The target is a Cro/CI family transcriptional regulator from Pseudomonadota.

Target sequence: MELKDRIKAARAHANLTQGQLATQVGMDQTSISNLERGKSQGTSYIAQIASVCGVSALWLAEGTGSMLHSVSNVMPGPPIISPTRRIEIVGTAQLGNDGYWVGLDVAEGWVETWSRDEDAYALRLKGDSMAPAIRSGWIAVCEPNHRLVPGEYVMVTTVDGQSMVKELLFENEEGVNLASVNAAYGERRVIAWADIEKIHYVGNILAPSKVLGRF

Starting minibinder: DLARILAGFSDEQLEALIAYFRALIREADAAIRRTRRRGGRERLREFRRRLLAIHHRIEFEYRRRQRQR

Every structure and binding change here is computed by a prediction model, not measured.

## Mutant 1: positions 56 and 67

The binder's first replacements are histidine 56 to aspartate and arginine 67 to histidine. His56, on helix 3, rests against the target's Trp193 and Ile196 and hydrogen-bonds to the latter's backbone, while Arg67 pairs with target Glu171. Relative to the starting design, the predicted interaction is much weaker.

No reliable pose emerges, but losing a salt bridge while putting a charge beside hydrophobic side chains is plausibly costly.

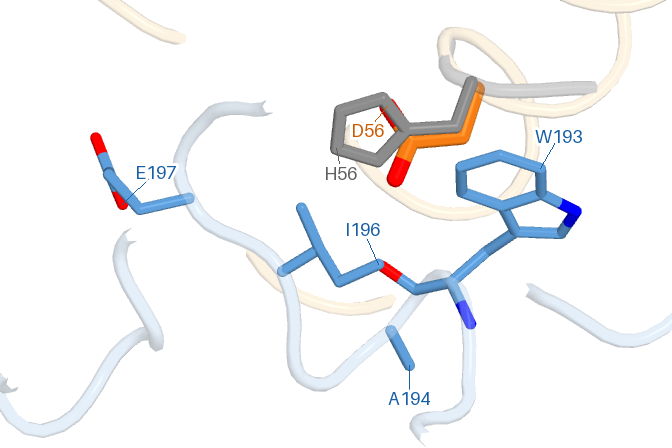
Histidine 56 (gray) to aspartate (orange), overlaid on the earlier pose, with target Trp193 and Ile196 in blue. Here and below, any dashes link polar atoms that lie close in one sampled model; a bond that most other predictions lack is treated as absent in the text.

## Mutant 2: positions 3 and 56

Next come alanine 3 to serine, where Ala3 grazes target Glu173, and histidine 56 to asparagine, beside target Trp193 and Ile196. Binding is expected to increase, and this becomes the working design.

Asn56 hydrogen-bonds to the backbones of both Trp193 and Ile196. Ser3 hydrogen-bonds to Glu173, and binder Arg57 trades its salt bridge with that residue for a backbone hydrogen bond. A compact amide probably suits the exposed backbone, though either replacement could contribute.

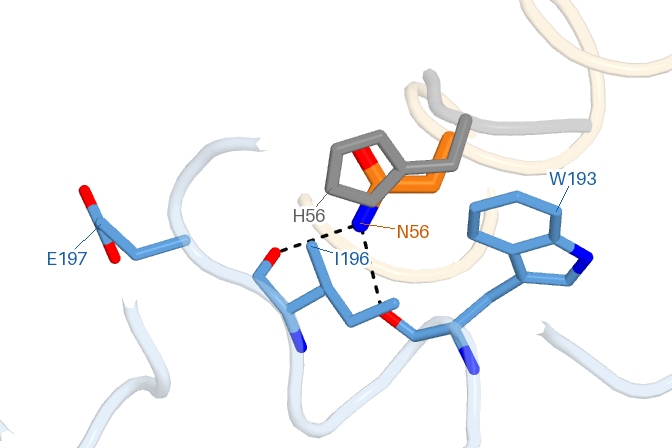
Histidine 56 to asparagine, with target Trp193 and Ile196.

## Mutant 3: positions 27 and 49

This mutant changes glutamate 27 to alanine and arginine 49 to lysine. Glu27 has no lasting target contact, while Arg49 forms a salt bridge with target Asp195. Predicted affinity increases over the working design, and both replacements are kept.

Lys49 preserves the bridge and also lies against target Ala194. That closer fit may explain the gain, although alanine could also stabilize helix 2.

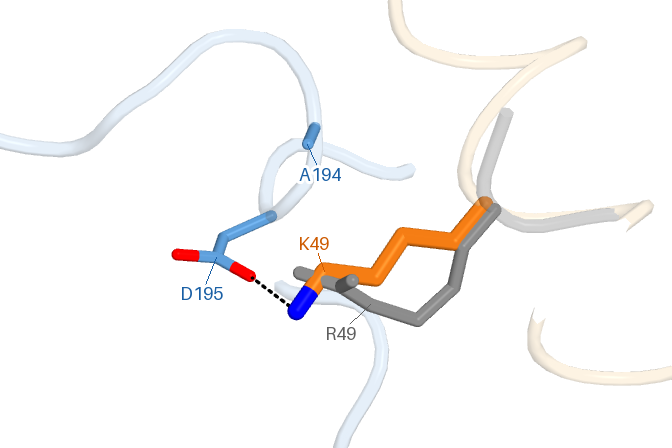
Arginine 49 to lysine, with target Ala194 and Asp195.

## Mutant 4: positions 56 and 57

Here asparagine 56 returns to histidine, and arginine 57 changes to lysine. Asn56 holds the target backbone, and Arg57 leans on target Glu173 and Trp193. The prediction is that binding is sharply down.

His56 bonds to the backbone of Ile196 but not Trp193, and Lys57 touches only Trp193. Both losses may matter, and the working design stands.

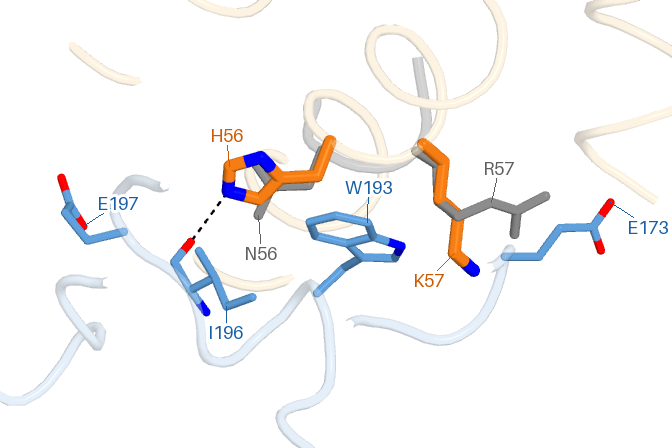
Asparagine 56 to histidine and arginine 57 to lysine, with target Glu173, Trp193 and Ile196.

## Mutant 5: positions 3 and 53

Ser3 hydrogen-bonds to target Glu173, and Ala53 sits against target Ala194. Changing serine 3 to leucine and alanine 53 to serine seems to leave predicted affinity about intact, and neither is adopted.

Ser53 keeps the Ala194 contact. Leu3 now rests on Glu173, while binder Arg57 stops doing so and binder Asp1 brings a like charge nearby. The Ser3 hydrogen bond therefore looks dispensable.

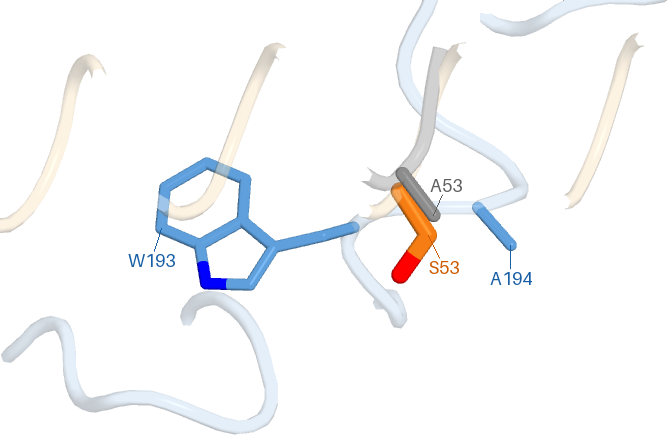
Alanine 53 to serine, with target Trp193 and Ala194.

## Mutant 6: positions 52 and 57

The replacements are leucine 52 to glutamine and arginine 57 to histidine. Leu52 lies against target Ile196 and Glu197, and Arg57 against target Glu173 and Trp193. Relative to the working design, they make the modelled interaction far weaker.

The binder cannot be placed with confidence. Glutamine presumably covers Ile196 poorly, and histidine lacks arginine's reach and dependable charge.

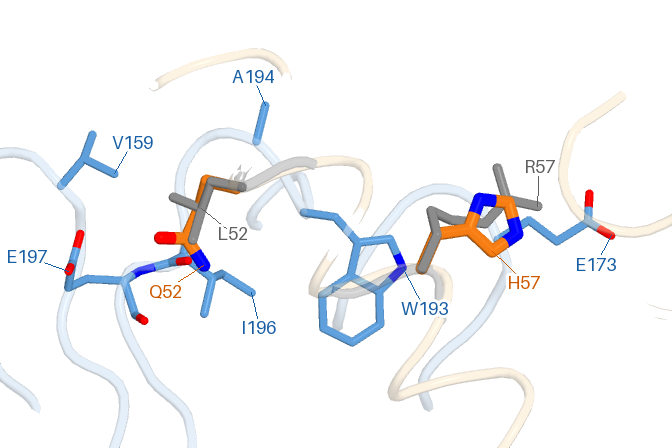
Leucine 52 to glutamine and arginine 57 to histidine, overlaid on the earlier pose beside target Glu173, Trp193 and Ile196.

## Mutant 7: positions 60 and 68

Now phenylalanine 60 changes to methionine and glutamine 68 to glutamate. Phe60 spans target Glu171, Asn172, Glu173 and Trp193, while Gln68 has no stable partner. Binding is expected to rise above that of the working design, and both replacements carry forward.

The pose shifts. Met60 settles against target Leu148, Trp193 and Ile199, and Glu68 makes a backbone hydrogen bond with target Arg116. Binder Ala53 gains contact with Trp193, and binder Arg63 leaves Leu148 for target Pro144 and Asn145. The salt bridges from binder Arg63 and Arg67 to Glu171 disappear. Flexible methionine may fit this hydrophobic patch better than a rigid ring, though its effect is not isolated.

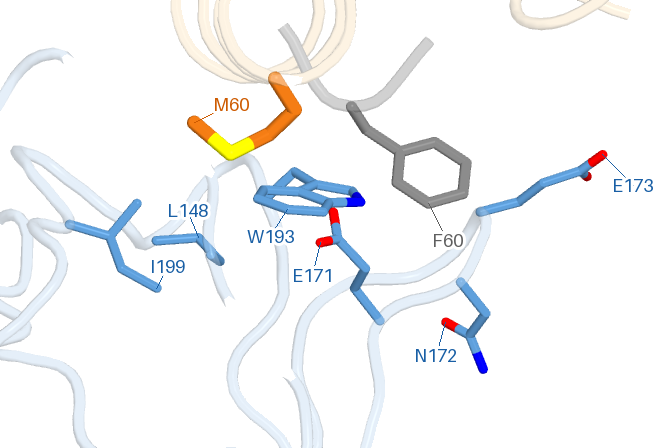
Phenylalanine 60 to methionine, with target Leu148, Trp193 and Ile199.

## Mutant 8: positions 44 and 64

This one combines leucine 44 to arginine with arginine 64 to lysine. Leu44 makes no consistent target contact, whereas Arg64 now pairs with target Glu171. Computed affinity falls steeply from that of the working design.

Arg44 finds no partner, and Lys64 merely brushes target Arg147. The shorter lysine may be unable to sustain the bridge, though replacing Leu44 could also disturb the binder's fold.

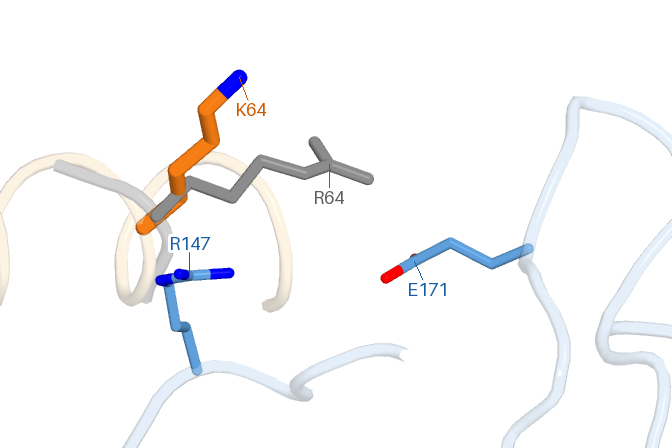
Arginine 64 to lysine, with target Arg147 and Glu171.

## Mutant 9: positions 48 and 52

Arg48 forms a salt bridge with target Glu197, and Leu52 covers target Ile196. For arginine 48 to lysine with leucine 52 to phenylalanine, predicted binding is far down.

There is no trustworthy pose to inspect. Lysine may fall short of Glu197, or the aromatic ring may crowd Ile196.

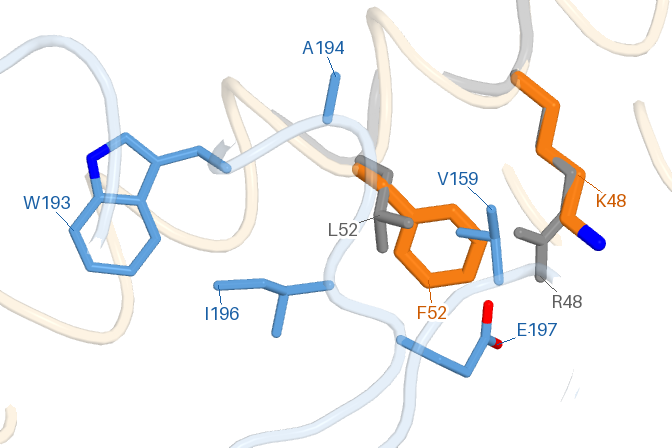
Arginine 48 to lysine and leucine 52 to phenylalanine, overlaid on the earlier pose beside target Ile196 and Glu197.

## Mutant 10: positions 48 and 53

Arginine 48, the partner of target Glu197, changes to methionine, and alanine 53, tucked against target Trp193 and Ala194, to phenylalanine. Together they seem to diminish predicted affinity greatly.

The bound arrangement is uncertain. Methionine cannot form the salt bridge, and phenylalanine is probably too large for a site that has accepted alanine and serine.

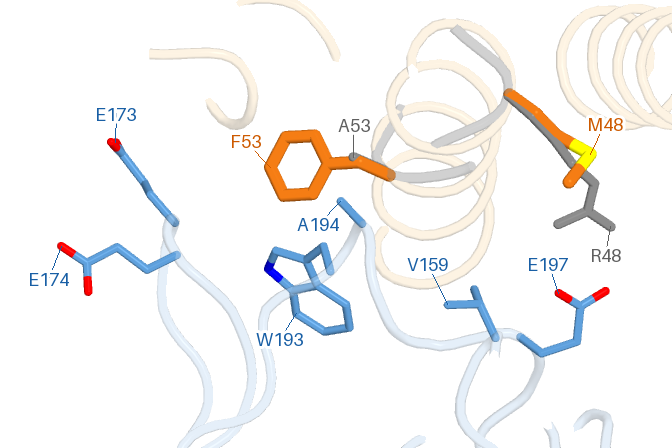
Arginine 48 to methionine and alanine 53 to phenylalanine, overlaid on the earlier pose beside target Trp193, Ala194 and Glu197.

## Mutant 11: positions 13 and 56

Glutamine 13 to glutamate accompanies asparagine 56 to histidine. Gln13 has no persistent target contact, while Asn56 bonds to the backbone of target Trp193 and Ile196. Against the working design, the predicted interaction is much weaker.

No convincing pose results. As in mutant 4, suspicion falls on losing the amide, although the added charge on helix 2 cannot be excluded.

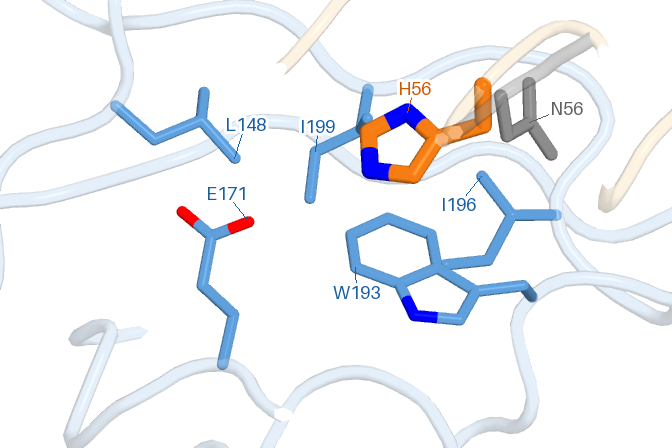
Asparagine 56 to histidine, overlaid on the earlier pose beside target Trp193 and Ile196.

## Mutant 12: positions 1 and 49

Asp1 sits near the like charge of target Glu173, and Lys49 pairs with target Asp195. With aspartate 1 changed to serine and lysine 49 to arginine, binding is expected to drop far below that of the working design.

Ser1 only grazes Glu173, and Arg49 skims target Ala194 and Asp195 without a salt bridge. Binder Arg57 loses its backbone bond to Glu173, and binder Arg64 its bridge to target Glu171. Contacts gained by binder Ser3 with Glu173 and binder Arg67 with target Arg147 apparently cannot compensate. Together with mutant 3, this suggests lysine suits position 49 better.

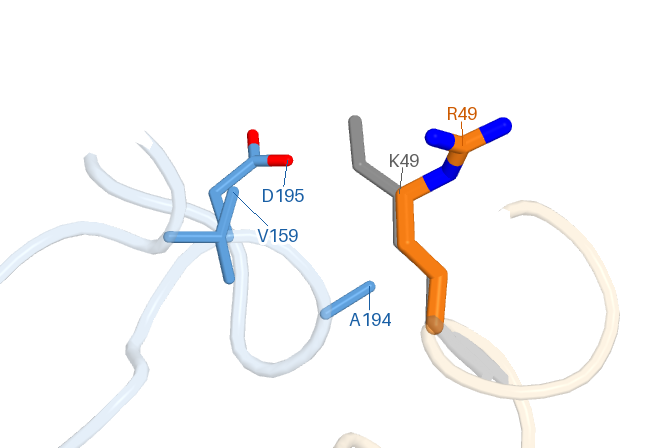
Lysine 49 to arginine, with target Ala194 and Asp195.

## Mutant 13: positions 52 and 57

The pair here is leucine 52 to isoleucine and arginine 57 to methionine. Leu52 touches target Ile196, while Arg57 lies along target Trp193 and Glu173 and bonds to the latter's backbone. Modelled affinity decreases greatly from that of the working design.

The binder's placement is unresolved. Beta-branched isoleucine may fit the helix less well, and methionine cannot supply arginine's hydrogen bond.

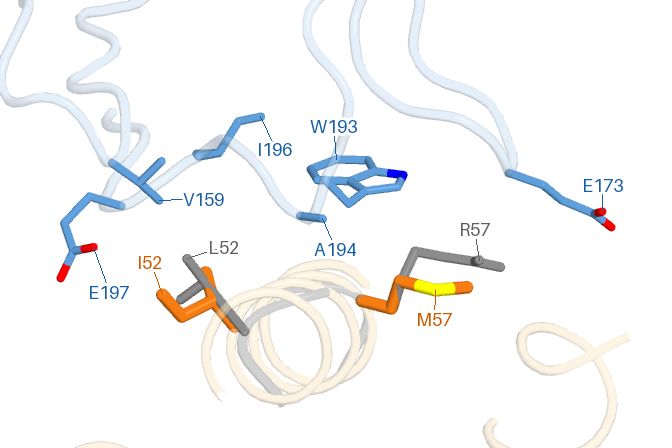
Leucine 52 to isoleucine and arginine 57 to methionine, overlaid on the earlier pose beside target Glu173, Trp193 and Ile196.

## Mutant 14: positions 60 and 68

Met60 contacts target Leu148, Trp193 and Ile199, and Glu68 has a backbone bond with target Arg116. For methionine 60 to glutamine with glutamate 68 to lysine, predicted binding is down.

Gln60 keeps Leu148 and Trp193 but loses Ile199, and Lys68 disengages. At target Glu173, binder Ser3 gains a hydrogen bond and binder Arg57 loses one. Glutamine is probably too polar for the patch, and Arg116 may repel lysine.

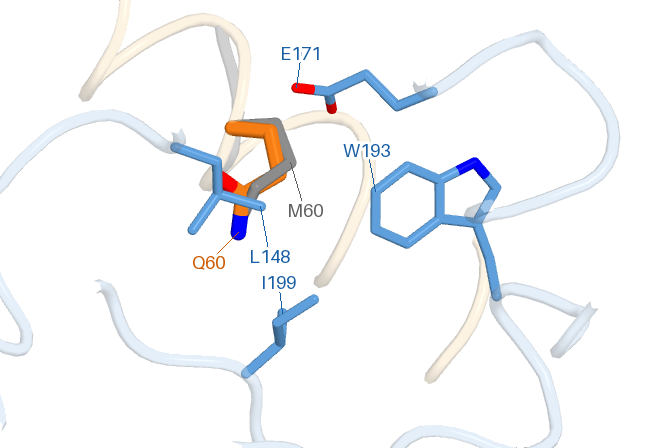
Methionine 60 to glutamine, with target Leu148, Trp193 and Ile199.

## Mutant 15: positions 52 and 56

Leu52 rests on target Ile196, and a helical turn away Asn56 holds the target backbone. Changing leucine 52 to tyrosine and asparagine 56 to tyrosine seems to reduce computed affinity severely.

The model gives no dependable pose. Two bulky rings likely keep helix 3 from approaching closely.

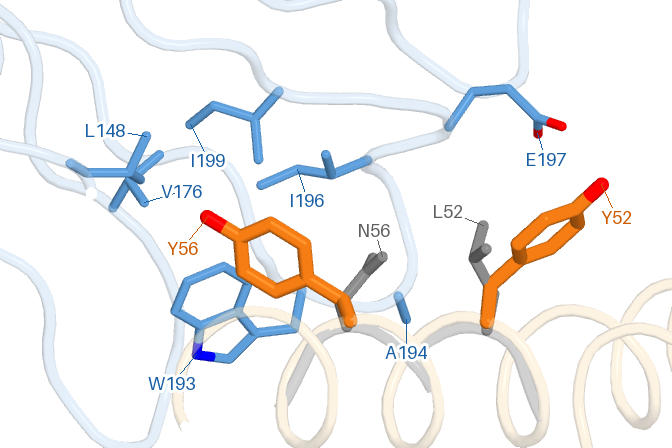
Leucine 52 and asparagine 56 to tyrosine, overlaid on the earlier pose beside target Trp193 and Ile196.

## Mutant 16: positions 48 and 49

Arginine 48 changes to lysine and lysine 49 to alanine. The old residues pair with target Glu197 and Asp195, respectively. Relative to the working design, the predicted interaction is far weaker.

No clear binding mode appears. Alanine cannot bridge to Asp195, and lysine may reach Glu197 poorly, as suspected in mutant 9.

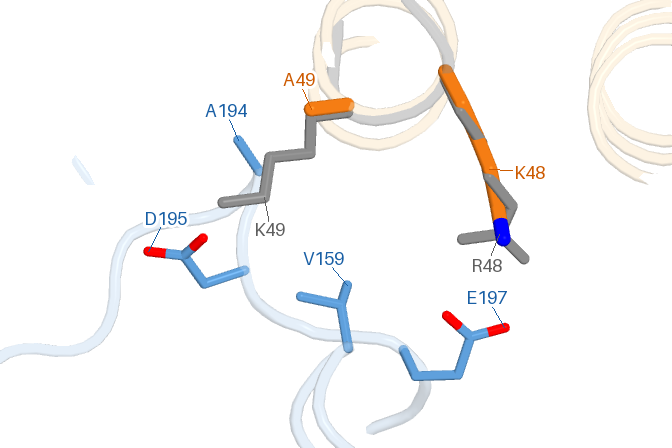
Arginine 48 to lysine and lysine 49 to alanine, overlaid on the earlier pose beside target Asp195 and Glu197.

## What the predictions favor

The best design is mutant 7, which carries Ser3, Ala27, Lys49, Asn56, Met60 and Glu68. Its interface is confidently modelled, and it is predicted to bind far better than the start.

Final sequence: DLSRILAGFSDEQLEALIAYFRALIRAADAAIRRTRRRGGRERLREFRKRLLAIHNRIEMEYRRRQRER

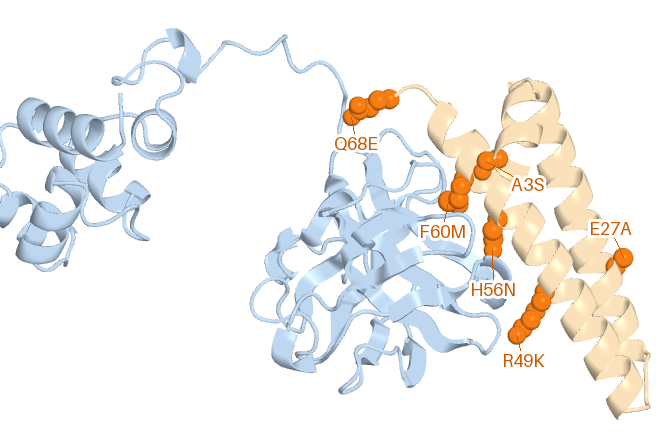
The final complex, with the target pale blue, the binder pale orange and side chains changed from the start as orange spheres.

Helix 3 carries most of the interface. Since replacements always come in pairs, the preference at each position is an inference. At the center, the predictions favor leucine at 52 against target Ile196, a small residue at 53 against target Ala194, and asparagine at 56 for the backbone of target Trp193 and Ile196. Position 60 does best with flexible, hydrophobic methionine against target Leu148, Trp193 and Ile199.

Around this core, they favor particular basic side chains: binder Arg48, Lys49, Arg57 and Arg64, meeting target Glu197, Asp195, Glu173 and Glu171, respectively. Binder Arg63 and the tail add hydrogen bonds, the tail with target Arg116. The predictions argue against aromatic bulk at 52, 53 and 56, polar residues at 52 and 60, and treating arginine and lysine as interchangeable.